Refining a nanobody against an NlpE-like protein

The target was an NlpE-like protein, possibly a single domain of it, and the binder was a 118-residue nanobody. The binding site lay mostly on the target's strands and adjoining loops.

Target sequence: MSKLKIGSLLLFLFLGLNHGFSQTYKFKTTGLSVSVKEGKGKFGDWSELKPVSILVNLDTNKNRIVIYSEVIQLFEIIESLPVEESTTDLVYPFVCKDNNGEDCTLSFITRKKQDNRKQLYVKYEDRVFAYNIVNFE

Starting nanobody: QVQLVESGGGLVQAGGSLRLSCAASGSNSDIPIQGWYRQAPGKERELVAAIVSDGSSPYYADSVKGRFTISRDNAKNTVYLQMNSLKPEDTAVYYCAAVSFTRGPNYWGQGTQVTVSS

A model of the two together, with the target as the first chain:
């Protein structure tokens, strides 16, 4: 059983999609907020939540995530990290390189104590983009 | 690096069809995503359609679904946009774009004018 099999099964349960590994998963964003790292190495206050409606496509078989914003954002998945679960959150983290060659981590999050609402964090060394998302078909 | 050349634009009556072509050339031809954008006068540029290199699950904007088809000919390193049932609101300059993993800015063609008369 490959290392991806366990992660893929949990992602299937998280996303509510049909049985199968390495499938394409689609989401629609509903909002975006940004936090920027401050001089002490801490991320600052979140920006005002901006309504955005953008398609996000995750393909674990082809190791890519695409955000179909006005300028297409393409992420190569370098490594699928172990699923992180706590009493409040379920997190699927992906180590990525974006289409400018910058290292980042994309995390698909379920907020278990907030009616299982879903988010996508795109985290760079000095900035984080937090998208609110919903499943999309 | 990568050069994109669009062709196939022109004047067409409403209800008609056009096929746009985007030929890619350059030293690195591994381009995982190509797309078509359009910009009408006084409006912001919008993504119309995009295709990944393996041809799976092409993307279409809601305004063109069912009327436009994006496809790729890997032997010619060319991406096509077949535009059917054209409407005056499709009038715009259409730009081909490419997104690559090889580190660099997105690449844009010079654009091709599509004018749909009523």
């Amino acid at each position: 059983m490959s290392k991806l099999k366990i992660g893929s099964l949990l992602l299937f349960l998280f996303l509510g999609l049909n049985h199968g590994f390495s499938q394409t998963y689609k989401f629609k964003t509903t909002g975006l907020s940004v936090s920027v790292k401050e001089g002490k190495g801490k991320f600052g206050d979140w920006s005002e939540l901006k309504p955005v409606s953008i398609l996000v496509n995750l393909d674990t078989n082809k190791n890519r995530i695409v955000i179909y914003s006005e300028v297409i954002q393409l992420f190569e998945i370098i490594e699928s990290l172990p699923v992180e679960e706590s009493t409040t959150d379920l997190v699927y983290p992906f180590v990525c390189k974006d289409n400018n060659g910058e290292d980042c981590t994309l995390s698909f999050i379920t907020r278990k104590k907030q009616d299982n609402r879903k988010q996508l964090y795109v985290k760079y060394e000095d900035r984080v983009f937090a998208y609110n998302i919903v499943n999309f078909e | 690096q990568v050069q994109l050349v669009e062709s196939g634009g022109g004047l067409v009556q409403a209800g008609g069809s056009l096929r746009l072509s985007c030929a890619a050339s350059g030293s690195n031809s591994d381009i995982p995503i190509q797309g078509w954008y359009r910009q009408a006068p006084g409006k912001e540029r919008e993504l119309v359609a995009a295709i990944v290199s393996d041809g799976s699950s092409p993307y279409y904007a809601d305004s063109v679904k069912g009327r436009f088809t994006i496809s790729r000919d890997n032997a010619k390193n060319t991406v096509y946009l077949q535009m059917n049932s054209l409407k005056p609101e499709d009038t715009a300059v259409y730009y081909c774009a490419a997104v690559s993993f090889t580190r660099g800015p997105n690449y844009w063609g010079q654009g091709t004018q599509v004018t749909v008369s009523s």

Residues are numbered sequentially along each chain, not by an antibody scheme. All structures, and all judgments of whether a replacement strengthened, weakened or preserved binding, were computed rather than measured.

The target site combined hydrophobic and aromatic residues (Leu55, Val66, Tyr68, Ile72, Leu74) with charged ones (Lys62, Arg64, Glu70, Glu76). The starting nanobody met it with all three binding loops, including Pro32 and Ile33 in CDR1, Val52, Asp54 and Tyr59 in CDR2, and Val99 and Phe101 in CDR3, helped by framework residues Tyr37 and Leu47. Each design was made from, and compared with, the best sequence so far, called the parent sequence.

1. Asp54Gln in CDR2 and Phe101Asn in CDR3 were together predicted to be deleterious, and the parent sequence was kept. Asp54 had formed salt bridges with target Lys62 and Arg64, while Phe101 had rested against target Leu74 and Glu76. The variant could not be placed reliably on the target. Losing either the charge or the ring could have been responsible.

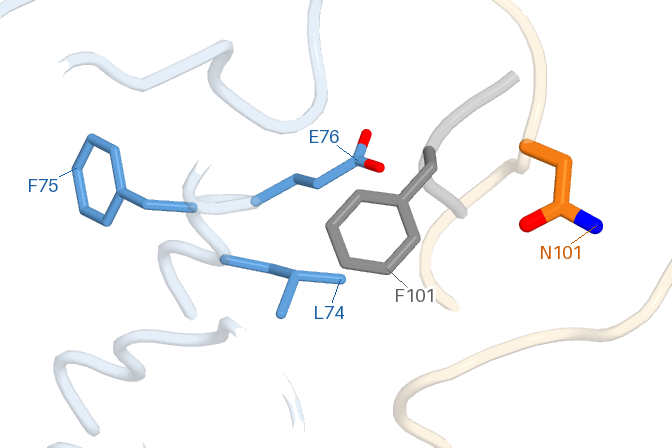
Phe101Asn is laid onto the parent's pose near target Leu74, Phe75 and Glu76, with the old side chain gray, the new one orange and target residues blue. Throughout, dashed lines are the polar contacts of just the one model drawn; only those that persist from model to model count as bonds in the text.

2. Ile33Val in CDR1 was predicted to be beneficial and was carried forward. Valine is one carbon smaller than isoleucine but likewise branched and hydrophobic, and it touched the same target residues, Val66, Ile72 and Leu74. The unchanged contacts did not explain the gain.

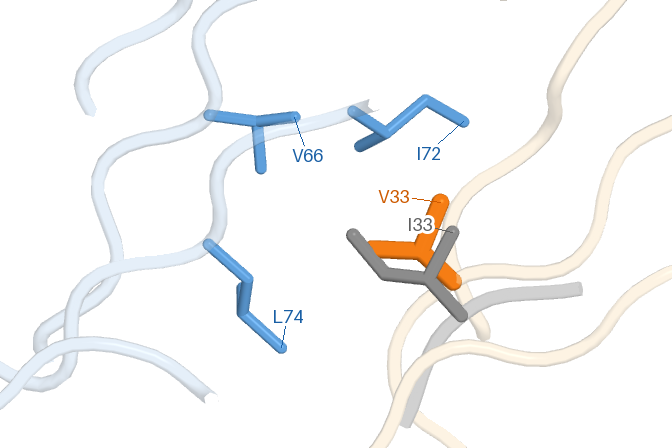
Ile33Val is shown with target Val66, Ile72 and Leu74.

3. Combining Pro32Lys in CDR1 with Phe101Leu in CDR3 was predicted to be strongly deleterious, so neither was kept. Pro32 had lain against target Leu74, and Phe101 against target Leu74, Phe75 and Glu76. No dependable model of the new complex emerged. Leucine may have been a poor substitute for a flat ring, but its effect could not be separated from that of the lysine.

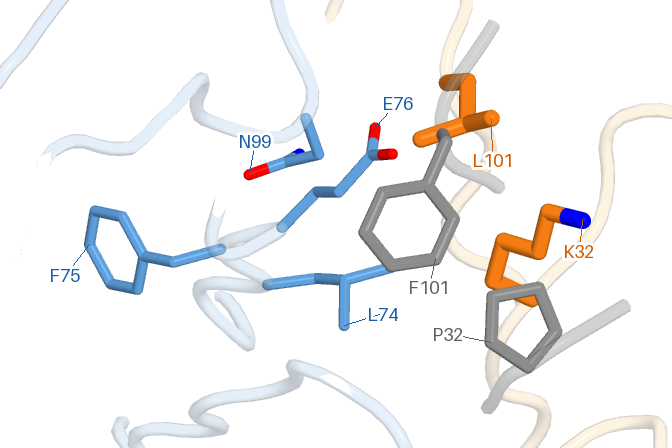
Phe101Leu and Pro32Lys appear beside target Leu74, Phe75, Glu76 and Asn99.

4. The CDR2 replacement Gly55Ser was predicted to be beneficial and entered the parent sequence. Neither residue made a lasting contact with the target, so the interface offered no explanation. Serine allows fewer backbone conformations than glycine and might have steadied the loop.

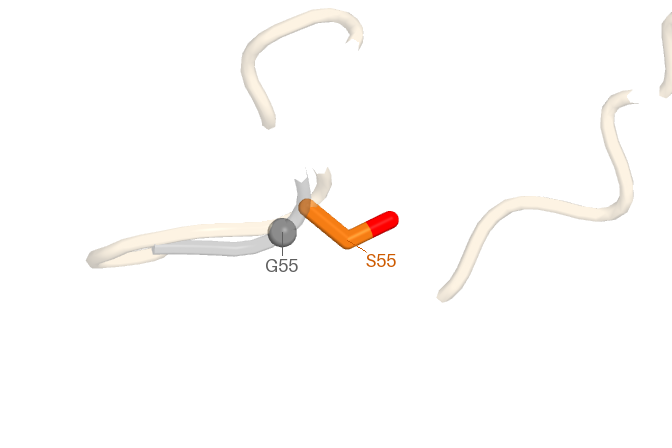
Gly55Ser is shown with no target residue near enough to draw.

5. Tyr59Arg, also in CDR2, was predicted to be strongly deleterious and was discarded. The tyrosine had nestled against target Leu55 and Tyr68, whereas the arginine variant had no well-defined placement. A flexible, charged side chain probably suited this largely nonpolar patch much less well than a ring.

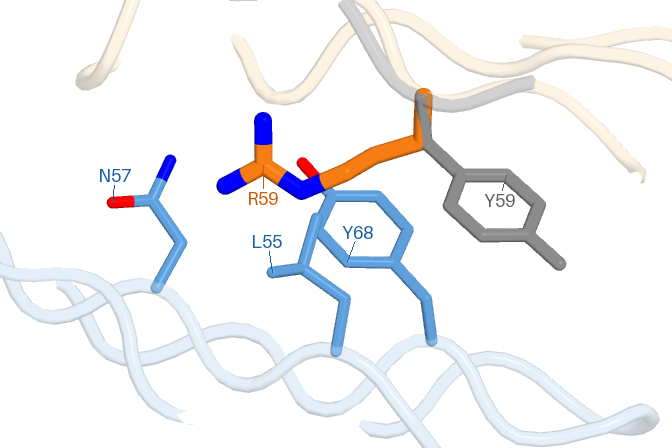
Tyr59Arg is laid onto the parent's pose near target Leu55, Asn57 and Tyr68.

6. On its own, Phe101Thr in CDR3 was predicted to be strongly deleterious, and phenylalanine stayed. Without the ring that had covered target Leu74, Phe75 and Glu76, the nanobody could not be positioned with confidence. This single replacement suggested that the parent's binding arrangement relied on packing that a small, polar side chain could not supply.

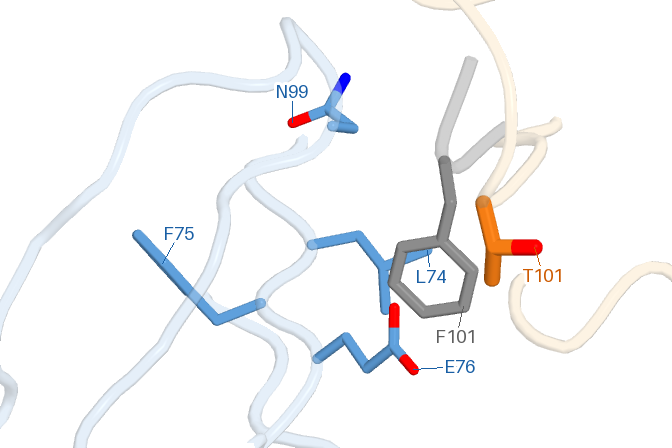
Phe101Thr is shown with target Leu74, Phe75, Glu76 and Asn99.

7. Val52Gln in CDR2 and Thr102Arg in CDR3 were predicted to be beneficial as a pair, and both were adopted. Val52 had leaned on target Arg64, while Gln52 hydrogen-bonded to target Asn57 and Tyr68. Thr102 had only grazed target Asn99, while the longer Arg102 formed a salt bridge with target Glu76 and lay against target Lys97 and Gly101. Backbone hydrogen bonds also appeared from binder Pro32 to target Arg64 and from binder Arg103 to target Asn99.

These polar pairings apparently outweighed the costs: binder Val33 left target Leu74, binder Asp54 lost its salt bridge to target Arg64, and binder Glu44 sat near the similarly charged target Glu70. Neither replacement could be credited alone.

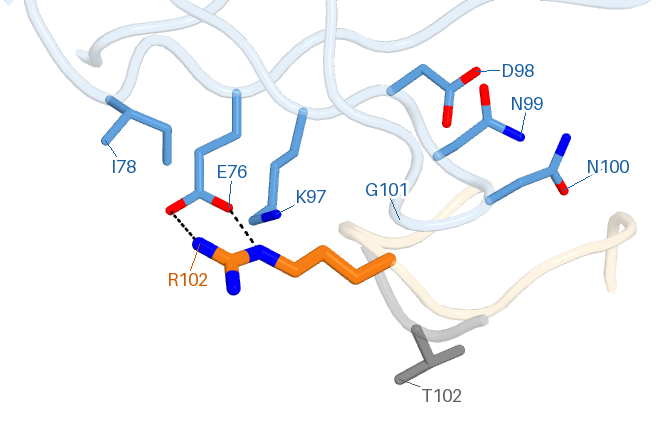
Thr102Arg is shown among target residues including Glu76, Lys97, Asn99 and Gly101.

8. A design carrying Asp54Asn and Ser57Thr in CDR2 and Pro105Leu in CDR3 was predicted to be deleterious and was dropped. Asn54 replaced an unfavorable approach to negatively charged target Asp59 with a hydrogen bond, and Thr57 preserved a hydrogen bond to target Lys26. Leu105 lost proline's faint contact with target Asn100, and binder Arg102 came away from target Gly101. Several of these changes looked harmless or helpful, so the contacts did not clearly account for the result.

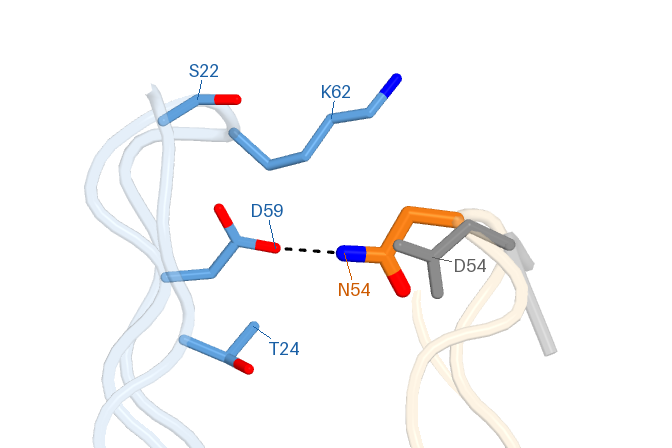
Asp54Asn appears with target Ser22, Thr24, Asp59 and Lys62.

9. Ala50Val in CDR2 with Phe101Gly in CDR3 was predicted to be neutral, leaving the parent sequence unchanged. Val50 touched target Tyr68 as alanine had, but glycine kept none of the ring's contacts with target Arg64, Leu74 and Glu76. The nanobody shifted: its Pro32 moved off target Leu74, its Val33 traded target Val66 for Tyr68, and its Tyr37 gained a hydrogen bond to the backbone of target Ser69. The shift, the valine or both may have compensated for the missing ring.

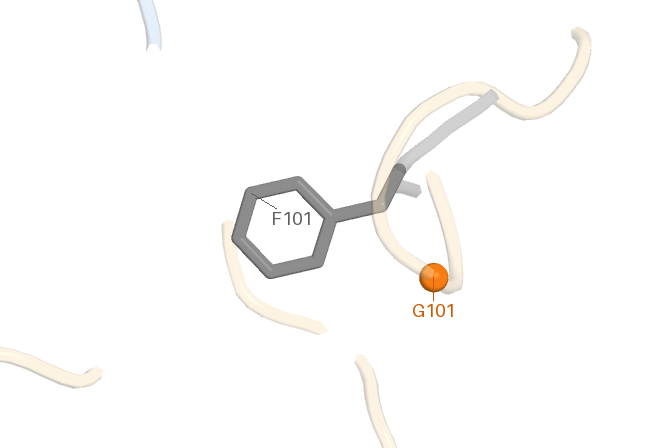
Phe101Gly is shown with the parent laid onto the new pose and no target residue close enough to draw.

10. Two CDR3 replacements, Phe101Tyr and Arg103Gly, were jointly predicted to be beneficial and were retained. Tyr101 kept the ring against target Leu74 and Glu76 and added a hydrogen bond to target Arg64, which lost its bond to the backbone of binder Pro32. Gly103 preserved the backbone pairing with target Asn99, an interaction that needs no side chain. Tyrosine's hydroxyl was a plausible source of the gain, although the glycine may also have contributed.

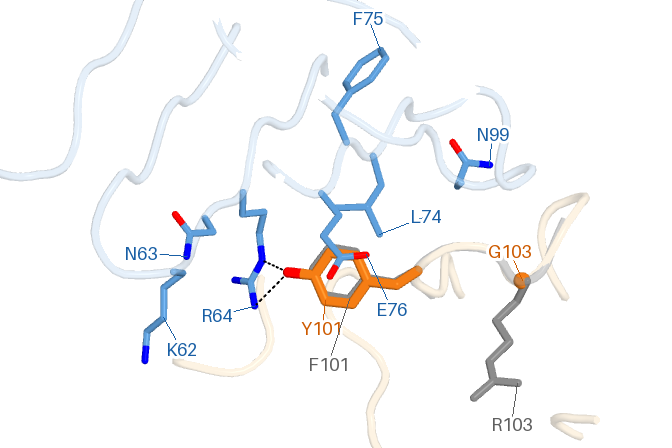
Phe101Tyr and Arg103Gly are shown with target residues including Arg64, Leu74, Glu76 and Asn99.

11. For Tyr59Phe in CDR2 the prediction was neutral, and tyrosine remained. Phenylalanine sat against the same target residues, Leu55 and Tyr68, with a few contacts added elsewhere. Read alongside the arginine result, this suggested that the ring mattered here and the hydroxyl was dispensable.

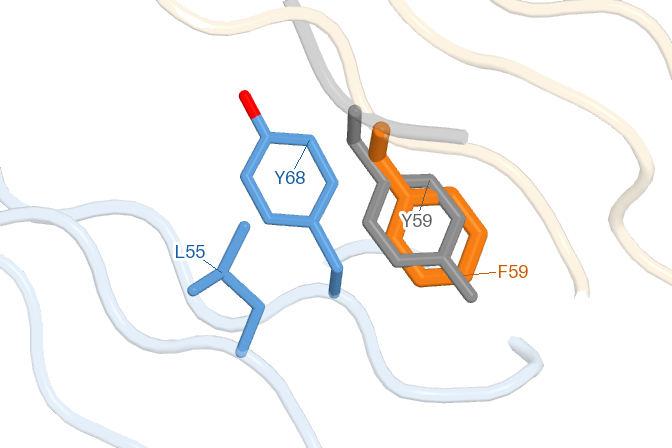
Tyr59Phe appears beside target Leu55 and Tyr68.

12. Pro32Tyr in CDR1 and Ser57Gln in CDR2 were predicted to be neutral together and were not carried forward. Tyr32 gave up proline's contact with target Leu74 and only brushed target Arg64, while Gln57 lost a marginal contact with target Lys26. Binder Val33 gained packing against target Tyr68 and Leu74, but framework Tyr37 and Leu47 lost contacts with target Ile72. Gains and losses may have cancelled out.

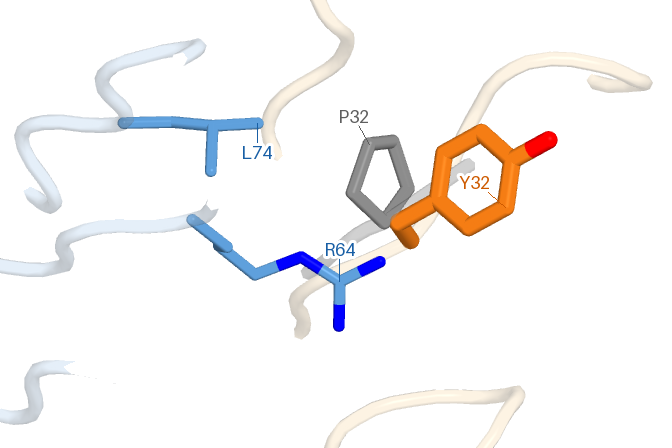
Pro32Tyr is shown with target Arg64 and Leu74.

13. Pairing Ser57Ile in CDR2 with Gly104Leu in CDR3 was predicted to be deleterious, so the parent sequence stood. Ile57 made fuller contact with target Lys26 than serine had. However, the backbone of Gly104 had hydrogen-bonded to target Asn99, which Leu104 scarcely reached. A bulky side chain probably disturbed that close backbone approach, though it was not tested alone.

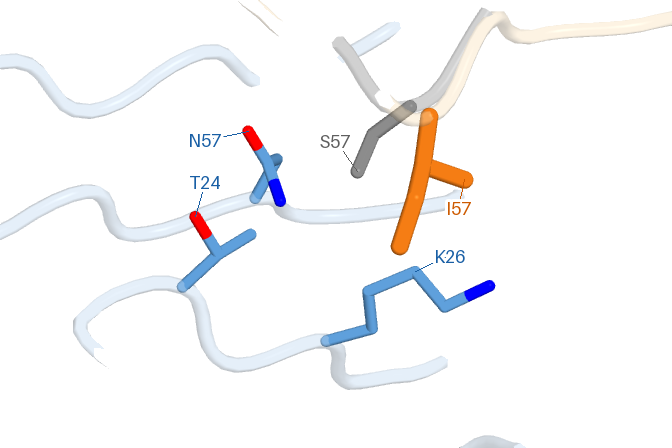
Ser57Ile appears with target Thr24, Lys26 and Asn57.

14. Tyr101Arg in CDR3 was predicted to be strongly deleterious and was rejected. Tyrosine's packing against target Leu74 and Glu76 and its hydrogen bond to target Arg64 gave way to a positive charge beside that same arginine. Lost packing and charge repulsion probably acted together.

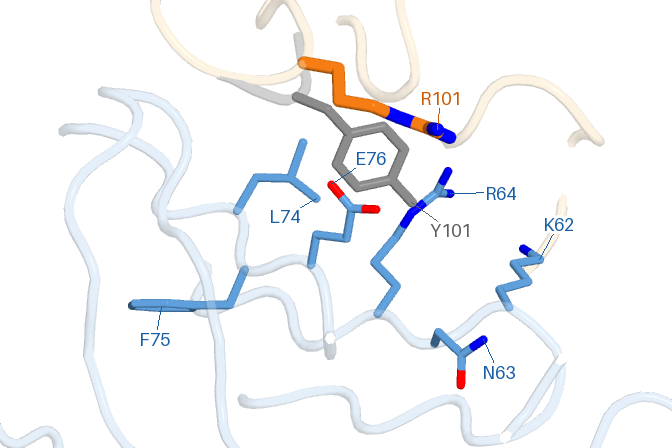
Tyr101Arg is shown among target residues including Arg64, Leu74 and Glu76.

15. Pro32Arg in CDR1, with Ser55Thr and Pro58Thr in CDR2, was predicted to be beneficial, and all three were kept. Arg32 maintained the contact with target Leu74 and also lay against target Arg64, despite their like charges. Thr55 reached target Lys62, which serine had not, while position 58 made no stable contact before or after. Binder Asp54 lost its packing against target Lys62 but also its unfavorable closeness to target Asp59. The added packing may have outweighed the new repulsion, but the individual contributions remained unresolved.

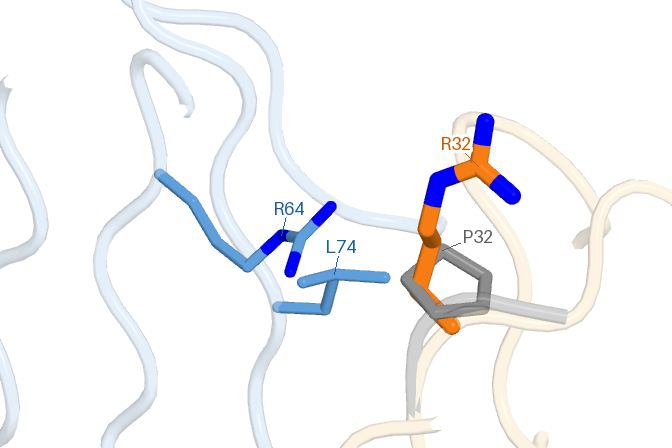
Pro32Arg appears beside target Arg64 and Leu74.

The best design overall was design 15, which was predicted to bind far better than the starting nanobody. It carried Pro32Arg, Ile33Val, Val52Gln, Gly55Thr (by way of serine), Pro58Thr, Phe101Tyr, Thr102Arg and Arg103Gly.

Final nanobody: QVQLVESGGGLVQAGGSLRLSCAASGSNSDIRVQGWYRQAPGKERELVAAIQSDTSSTYYADSVKGRFTISRDNAKNTVYLQMNSLKPEDTAVYYCAAVSYRGGPNYWGQGTQVTVSS

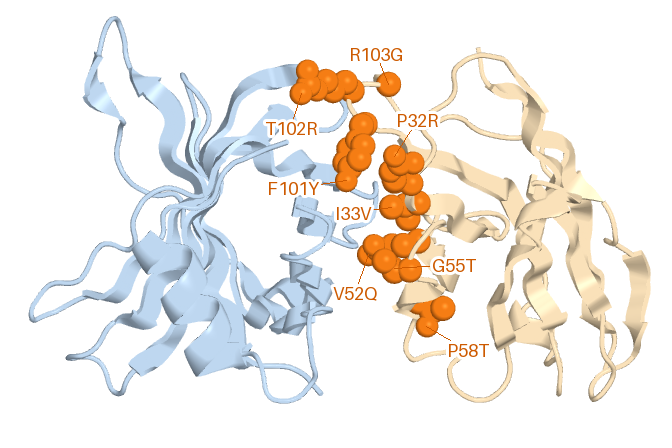
The final complex is shown with the target pale blue, the binder pale orange and the side chains that differ from the start as orange spheres.

For this target, the predictions favored aromatic rings at two binder positions: tyrosine or phenylalanine at 59, against target Leu55 and Tyr68, and a ring at 101, against target Leu74 and Glu76, where tyrosine could also bond to target Arg64. Valine was preferred to isoleucine at 33, and it joined binder Tyr37, Leu47 and Val99 in covering target Ile72. Around this core, the favored designs had glutamine at 52 to bond with target Asn57 and Tyr68, arginine at 102 to pair with target Glu76, and glycines at 103 and 104 whose backbones met target Asn99. They also retained Asp54, which bridged to target Arg64 in the final model.

The predictions argued most clearly against arginine at 59 or 101 and threonine at 101. Removing the ring at 101 was tolerated only once, alongside Ala50Val and in a shifted pose. With less certainty, because other replacements accompanied them, neutral amides at 54 and a bulky residue at 104 were also disfavored.